# Fitting two helices to the strands and loops of a Ralstonia iron-sulfur protein

A surface that mixes greasy and polar groups is an awkward thing to bind. The binder has to cover the hydrophobic patches without stranding the charges and backbone groups beside them. This site, on a (2Fe-2S)-binding protein from Ralstonia, posed just that problem: its strands carried a tryptophan, a leucine and an arginine, and its loops added histidines, a proline and another leucine.

The target sequence: MSHAVSIPLAELPQGQRKLIWIADRCVALFNIDGAVYAIDNACPHQGAALANGPLEGTWLRCPAHGLRFNLAAPATGLCLTHVPISIANDTLTVTLGGPPNSA

The starting design, a 91-residue minibinder: SRRLRRYFLKDVRFFDEALRDLREAIKEDAPLFDARFEYENVPQLEKFIVETLKKMDEKDRKEFEGIAEEYRKKLIIHTALFEKYAKRKLQ

Folding the sequences together gives this model.
Amino acid sequence: MSHAVSIPLAELPQGQRKLIWIADRCVALFNIDGAVYAIDNACPHQGAALANGPLEGTWLRCPAHGLRFNLAAPATGLCLTHVPISIANDTLTVTLGGPPNSA
Amino acid sequence: SRRLRRYFLKDVRFFDEALRDLREAIKEDAPLFDARFEYENVPQLEKFIVETLKKMDEKDRKEFEGIAEEYRKKLIIHTALFEKYAKRKLQ
Repeated sequence: MSHAVSIPLAELPQGQRKLIWIADRCVALFNIDGAVYAIDNACPHQGAALANGPLEGTWLRCPAHGLRFNLAAPATGLCLTHVPISIANDTLTVTLGGPPNSA
Repeated sequence: SRRLRRYFLKDVRFFDEALRDLREAIKEDAPLFDARFEYENVPQLEKFIVETLKKMDEKDRKEFEGIAEEYRKKLIIHTALFEKYAKRKLQ
């Protein structure tokens, strides 16, 4: 069963980040220079929460162990779990459990 | 314990993935800013491998010490690879 949560894009201004819950998963949202990224908040290393980690450009550092992940290039060896998003009519929709491309 | 063994082997796998990502960044002539971040994961993961090994009991430590030494050698080689790349990018 897939789950979707929609929020106004205005709730995630440029330079901001936000946590949302979709069913039983915590998703971290980032707006970096107008580009929106959505990831599972659990660090792939040992499950630490990622949302409060330092950012340099699109590089997010896990606060627990300092490993670095590129939000913009998910093909890194320490792959983040990206969550599908779409933006339409100033609304950000985040979808869990469905195919990556719904439209 | 079984937890420490699992963490050790996970960090070994992540080390290999980080090295692969560094090599790919260099192959694709990535900006030094990005290549530096790919590089920095490698020594961090080697550090975790060594630290986890030190927490193991003697039986497990003997089982895995050869792997830790192999990965220390890989770190040395890939540090030199990155330094050569960084020098070239700064010229």

A script chose the swaps, making each mutant from the running best. Every structure and binding outcome here was predicted by computer, and none was measured.

## The aromatic and polar contacts of both helices

The first mutant combined F14Y, D34R, F37G and E40I. On helix 1, F14 had rested against the target's P44, H45 and L78. On helix 2, D34 had hydrogen-bonded to the target's W59, F37 had covered its E56, W59 and R68, and E40 had formed a salt bridge with that arginine. Predicted binding was far weaker, and no reliable pose emerged. No single swap could be blamed.

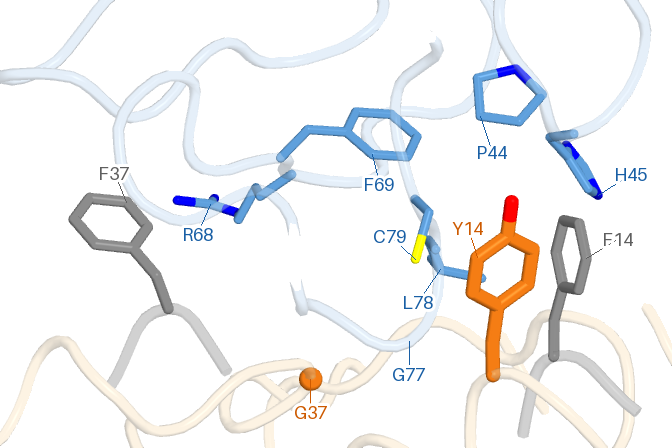
F14Y and F37G overlaid on the earlier pose near target P44, H45, R68 and L78, with old side chains gray, new ones orange and target residues blue. In every panel, a dashed line is a polar contact in that particular model; the text goes by what most predictions agree on, which may be fewer bonds.

Next came E38R, E40M, L45M and F48Y. E38 had touched the target's W59, E40 its R68, L45 its L67, and F48 its H45, H65 and L67. This mutant scored far below the start and could not be placed with confidence. Trading away two acids and adding an arginine may have suited the area around target R68 poorly.

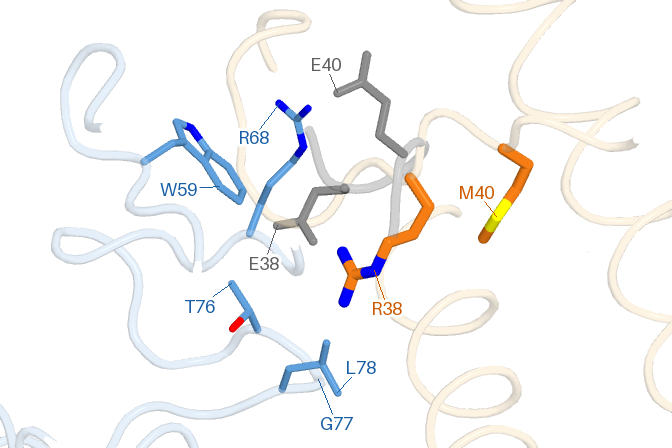
E38R and E40M overlaid on the earlier pose, with target W59, R68 and L78.

N41I changed a binder residue that had nestled among the target's L67, R68 and L78 while hydrogen-bonding to the R68 backbone. Predicted binding fell sharply, leaving no trustworthy pose. Isoleucine looks a natural neighbor for two leucines, but its side chain cannot form hydrogen bonds, so the backbone bond probably mattered.

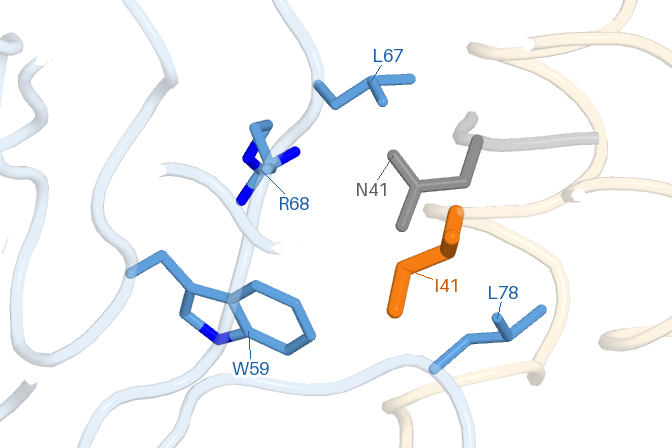
N41I beside target W59, L67, R68 and L78.

F14H, D34T, N41G and F48Y together altered the binder's contacts with the target's P44 and H45 loop, W59, the R68 backbone and H65, respectively. The result scored far below the start, with its placement uncertain. Glycine also lacks the amide of N41, though any of the swaps could have contributed.

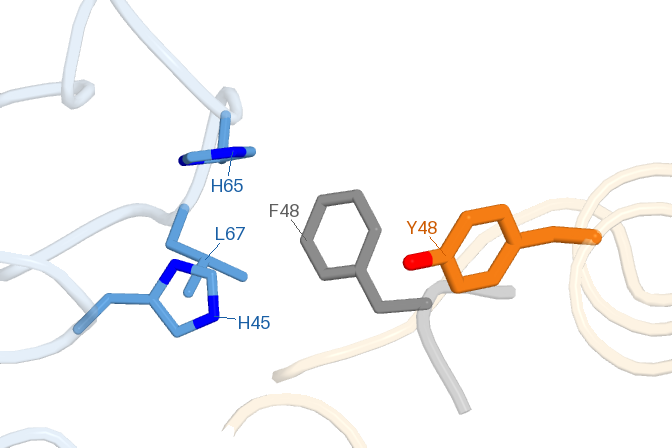
F48Y overlaid on the earlier pose, with target H45, H65 and L67.

F14L alone replaced the ring lying on the target's P44, H45 and L78. Predicted binding was much weaker, and no dependable complex formed in the model. Being hydrophobic was apparently not enough: a broad, flat ring may be needed to span the proline, histidine and leucine.

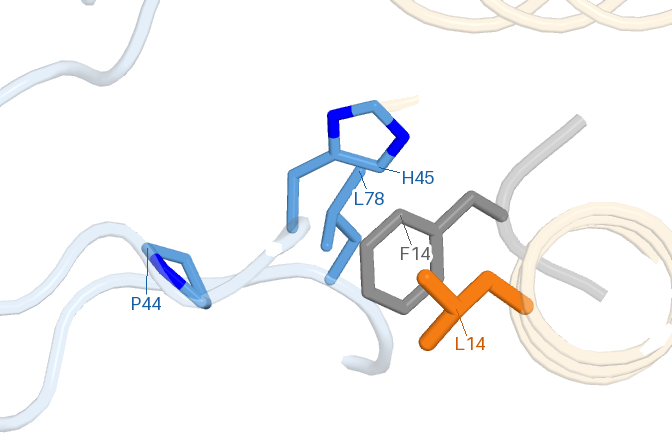
F14L next to target P44, H45 and L78.

D34I removed the binder's hydrogen bond to the target's W59. It scored far below the start and had no convincing pose. Isoleucine cannot accept a bond from the tryptophan's ring NH, and its branched shape is also a mediocre fit for a helix.

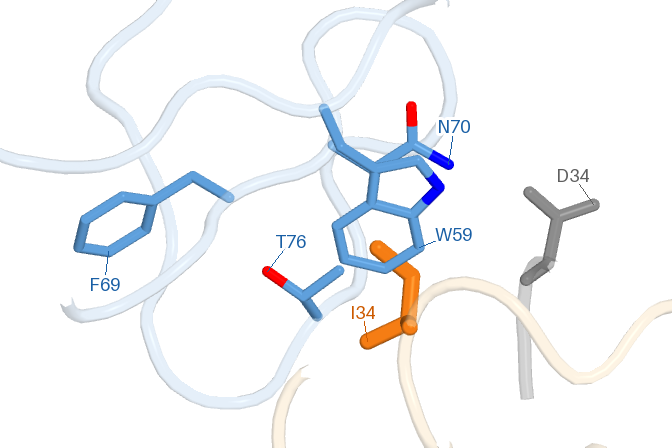
D34I overlaid on the earlier pose, near target W59, F69, N70 and T76.

D34L replaced the same partner of target W59 with leucine. Again predicted binding was far weaker and the pose unresolved. Leucine is comfortable in helices, so the missing polar group was the likelier explanation for both results.

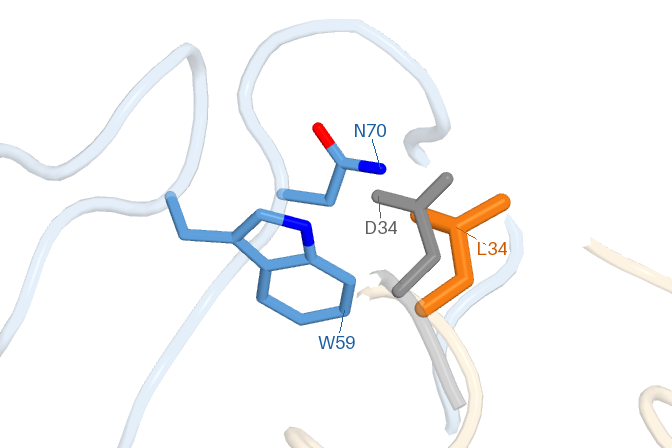
D34L overlaid on the earlier pose, with target W59 and N70.

Another mutant carried K10M, F33Y, E40L and L45Q. K10 had lain along the target's H45 and bonded to the backbone of its P44 and H45. F33 had touched target E56 and W59, E40 had paired with R68, and L45 had met L67. The mutant landed far below the start, without a credible pose. Methionine cannot replace lysine's hydrogen bonds, but that was only one possible cause.

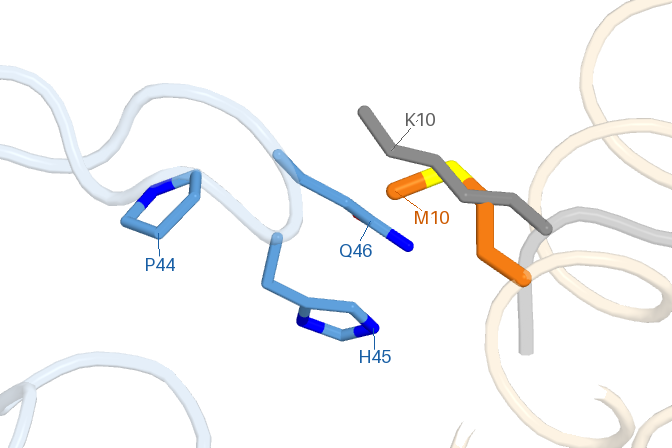
K10M overlaid on the earlier pose, beside target P44, H45 and Q46.

## The rim by the target's L78 loop

D21T changed a binder residue that had only grazed the target loop from A75 to L78. Predicted binding was stronger, and this became the running best. T21 made no lasting contact with the target, and the binder's Q44 lost its hydrogen bond to the backbone of target H65. The contacts did not explain the gain.

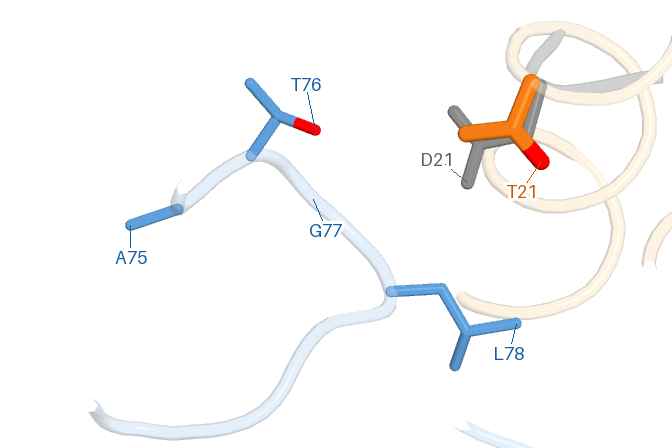
D21T near target A75, T76, G77 and L78.

## Helix 2 along the strands

F37P replaced the ring covering the target's E56, W59 and R68. It scored far below the running best, and the model found no firm placement. Proline lacks the backbone NH that a helix relies on, so it probably distorted helix 2.

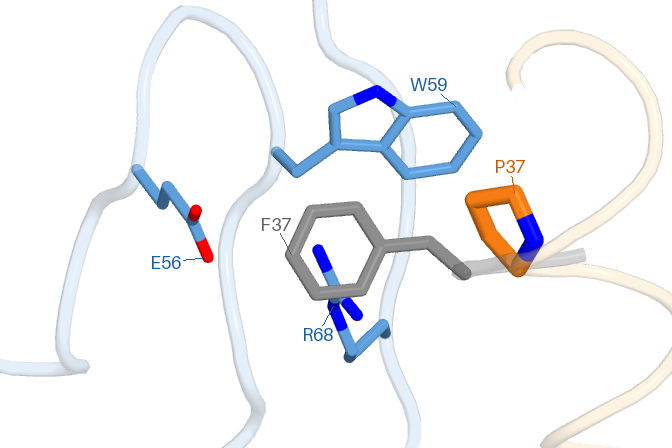
F37P with target E56, W59 and R68.

F37V put valine over the same three target residues. Predicted binding was weaker. V37 still touched W59 and R68 but no longer reached E56, and the binder's N41 stopped packing against R68. Valine likely gave up surface without offering a polar interaction in return.

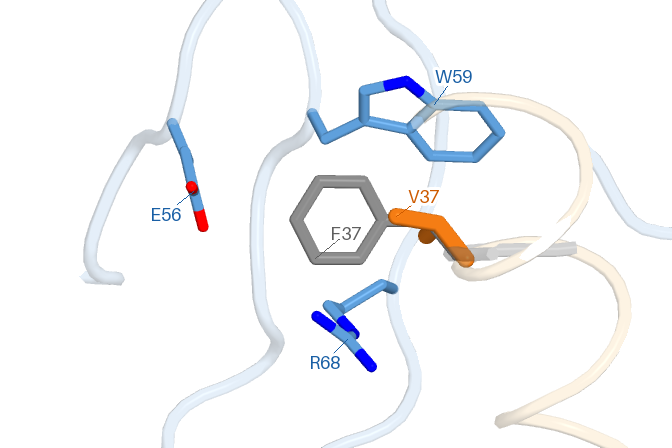
F37V facing target E56, W59 and R68.

F48L trimmed the side chain that had touched the target's H45, H65 and L67. The mutant scored above the running best and took its place. L48 touched only H65, but the binder's F14 now reached target L67, and Q44 regained its bond to the H65 backbone. Binder E17 lost contact with target G77. The smaller residue may have let its neighbors settle more favorably.

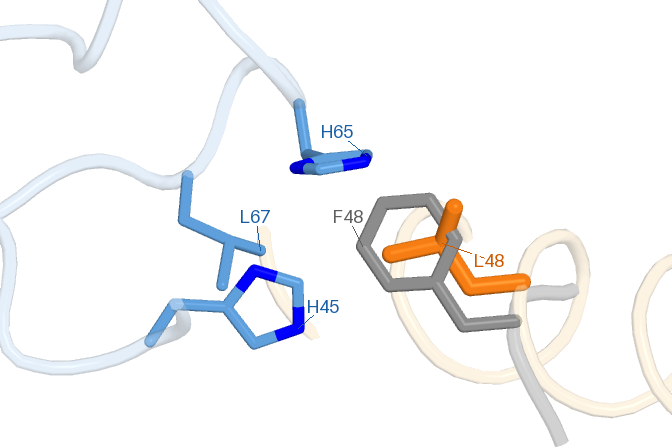
F48L beside target H45, H65 and L67.

## Charged and polar side chains across the face

F14D, E40D, Q44E and L45R came as a set. F14, Q44 and L45 had all touched the target's L67, with F14 also covering its P44, H45 and L78 and Q44 bonding to its H65 backbone. E40 had paired with target R68. Predicted binding was far weaker, with no reliable pose. Surrounding a leucine with three new charges was plausibly costly.

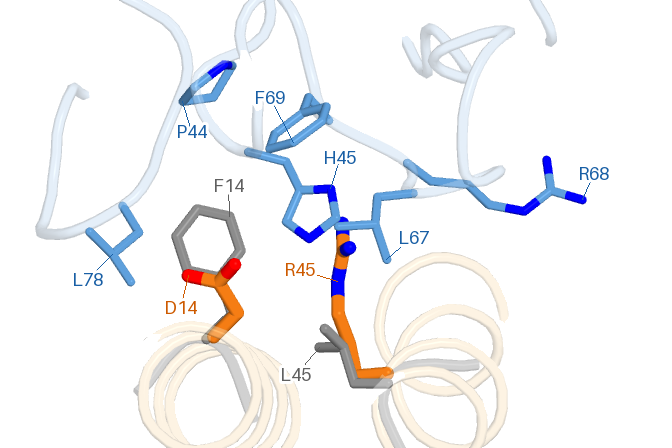
F14D and L45R overlaid on the earlier pose, with target P44, H45, L67, R68 and L78.

Y7E, T21D, F37N and T52D also came together. Y7 had leaned on the target's Q46 and F37 on its E56, W59 and R68, while neither threonine had a regular target contact. This mutant scored above the running best and was carried forward, undoing the earlier D21T.

N37 kept contact with target W59 and hydrogen-bonded to R68, and the restored D21 bonded to the backbone of target L78. E7 only brushed target Q46, and D52 made no consistent contact. Binder E17 regained target G77, while E40 lost its salt bridge and F33 lost a contact with target G57. The new hydrogen bonds may have outweighed the lost packing, but no swap was isolated.

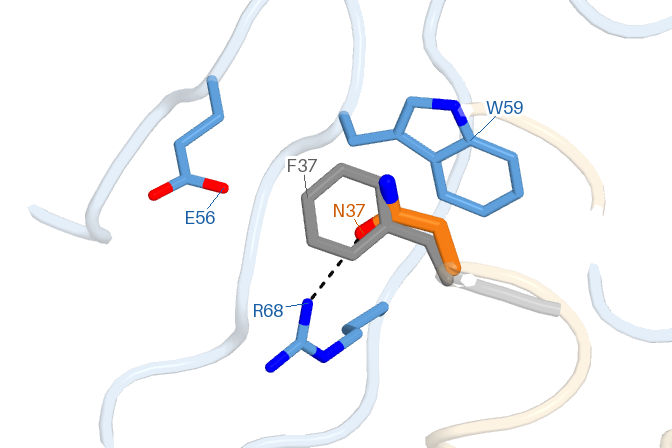
F37N with target E56, W59 and R68.

## Helix 1 against the loops

A18S added a hydroxyl to a binder residue that had scarcely touched the target's L78. Predicted binding dropped far below that of the running best. The binder shifted, S18 held no regular contact, and K10 lost its hold on target P44 and H45. Binder F33 picked up target N70 and A73. The alanine may have helped seat helix 1 in a way its slight contact did not reveal.

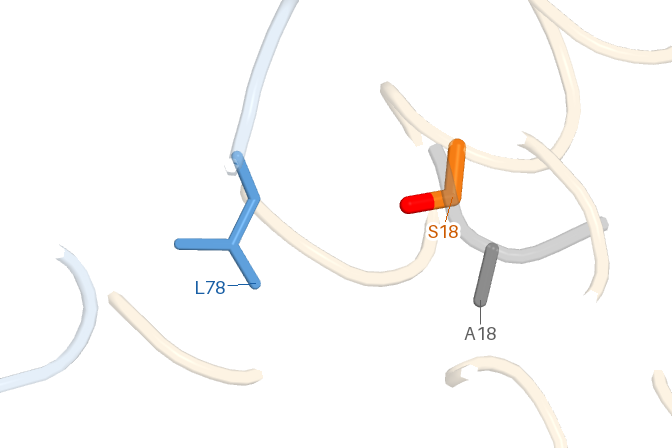
A18S near target L78.

E7Y, F14H, F33N and E40Y were combined next. E7 had skimmed the target's Q46, F14 had spanned its P44, H45, L67 and L78, F33 had touched its E56 and W59, and E40 had rested on its R68. The mutant scored far lower. In a shifted pose, Y7 met Q46 and Y40 met W59 and R68, but H14 kept only L78 and N33 had no stable contact. The new tyrosines apparently could not make up for the two lost phenylalanines.

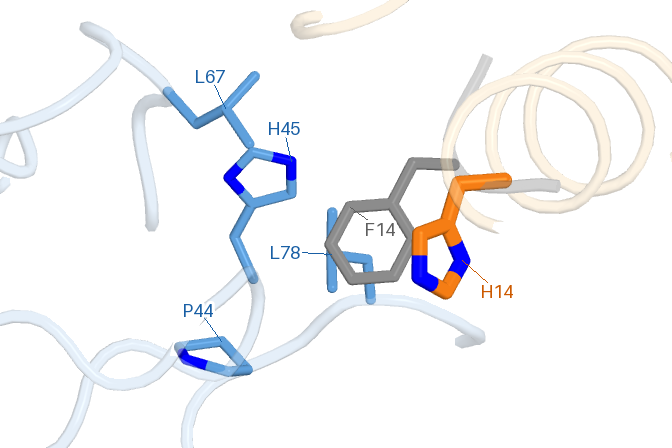
F14H with target P44, H45, L67 and L78.

F14T shrank the side chain spanning the target's P44, H45, L67 and L78. Predicted binding was much weaker. The pose moved, T14 touched only L78, and binder K10 lost its bond to the P44 backbone and its packing on H45. Binder E40 recovered its salt bridge to target R68, evidently too little compensation. As with leucine, the replacement probably could not cover the patch.

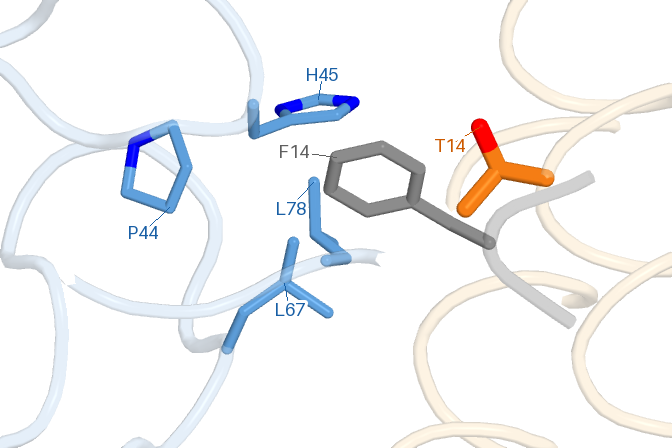
F14T beside target P44, H45, L67 and L78.

A18Y put a large ring where alanine had lightly touched the target's L78. It scored far below the running best. Y18 packed against L78 and bonded to its backbone, but the binder shifted, and both K10 and F14 lost target P44. Since serine also displaced the binder, this spot seemed to suit a side chain that was both small and nonpolar.

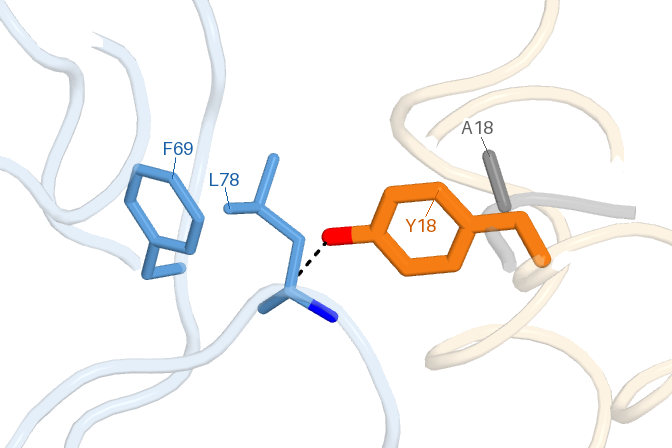
A18Y with target F69 and L78.

## What this target wants

The best design overall differed from the start by Y7E, F37N, F48L and T52D. Its predicted binding was far stronger than the start's, and its interface was modelled with confidence.

Its sequence: SRRLRREFLKDVRFFDEALRDLREAIKEDAPLFDARNEYENVPQLEKLIVEDLKKMDEKDRKEFEGIAEEYRKKLIIHTALFEKYAKRKLQ

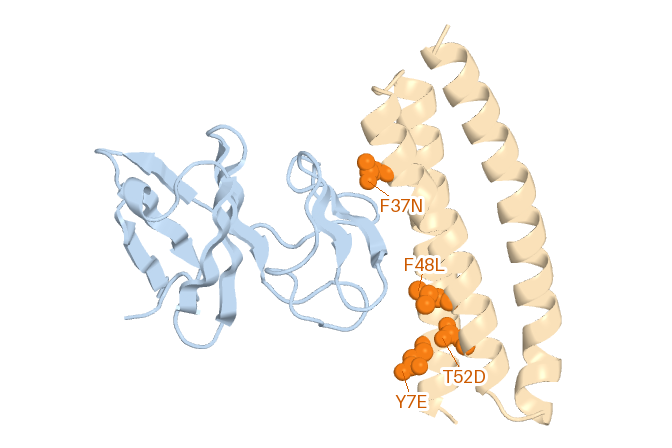
The whole final complex, with the target pale blue, the binder pale orange and side chains that differ from the start as orange spheres.

On helix 1, the predictions favored phenylalanine at 14, covering the target's P44, H45, L67 and L78, and alanine at 18. Binder K10 and D11 supplied hydrogen bonds around target H45, although neither was tested alone.

On helix 2, they favored polar partners for the target's strands: D34 for W59 and N41 for the R68 backbone. Asparagine at 37 paired with R68, with the caveat that it arrived alongside other swaps. Leucine was preferred to phenylalanine at 48, by target H65, while Q44 and L45 covered target L67.

The predictions argued against aliphatic replacements at 34 and 41, proline or valine at 37, serine or tyrosine at 18, and giving up the phenylalanine at 14. Above all, they disfavored new contacts that came at the price of pulling helix 1 away from the target's P44 and H45.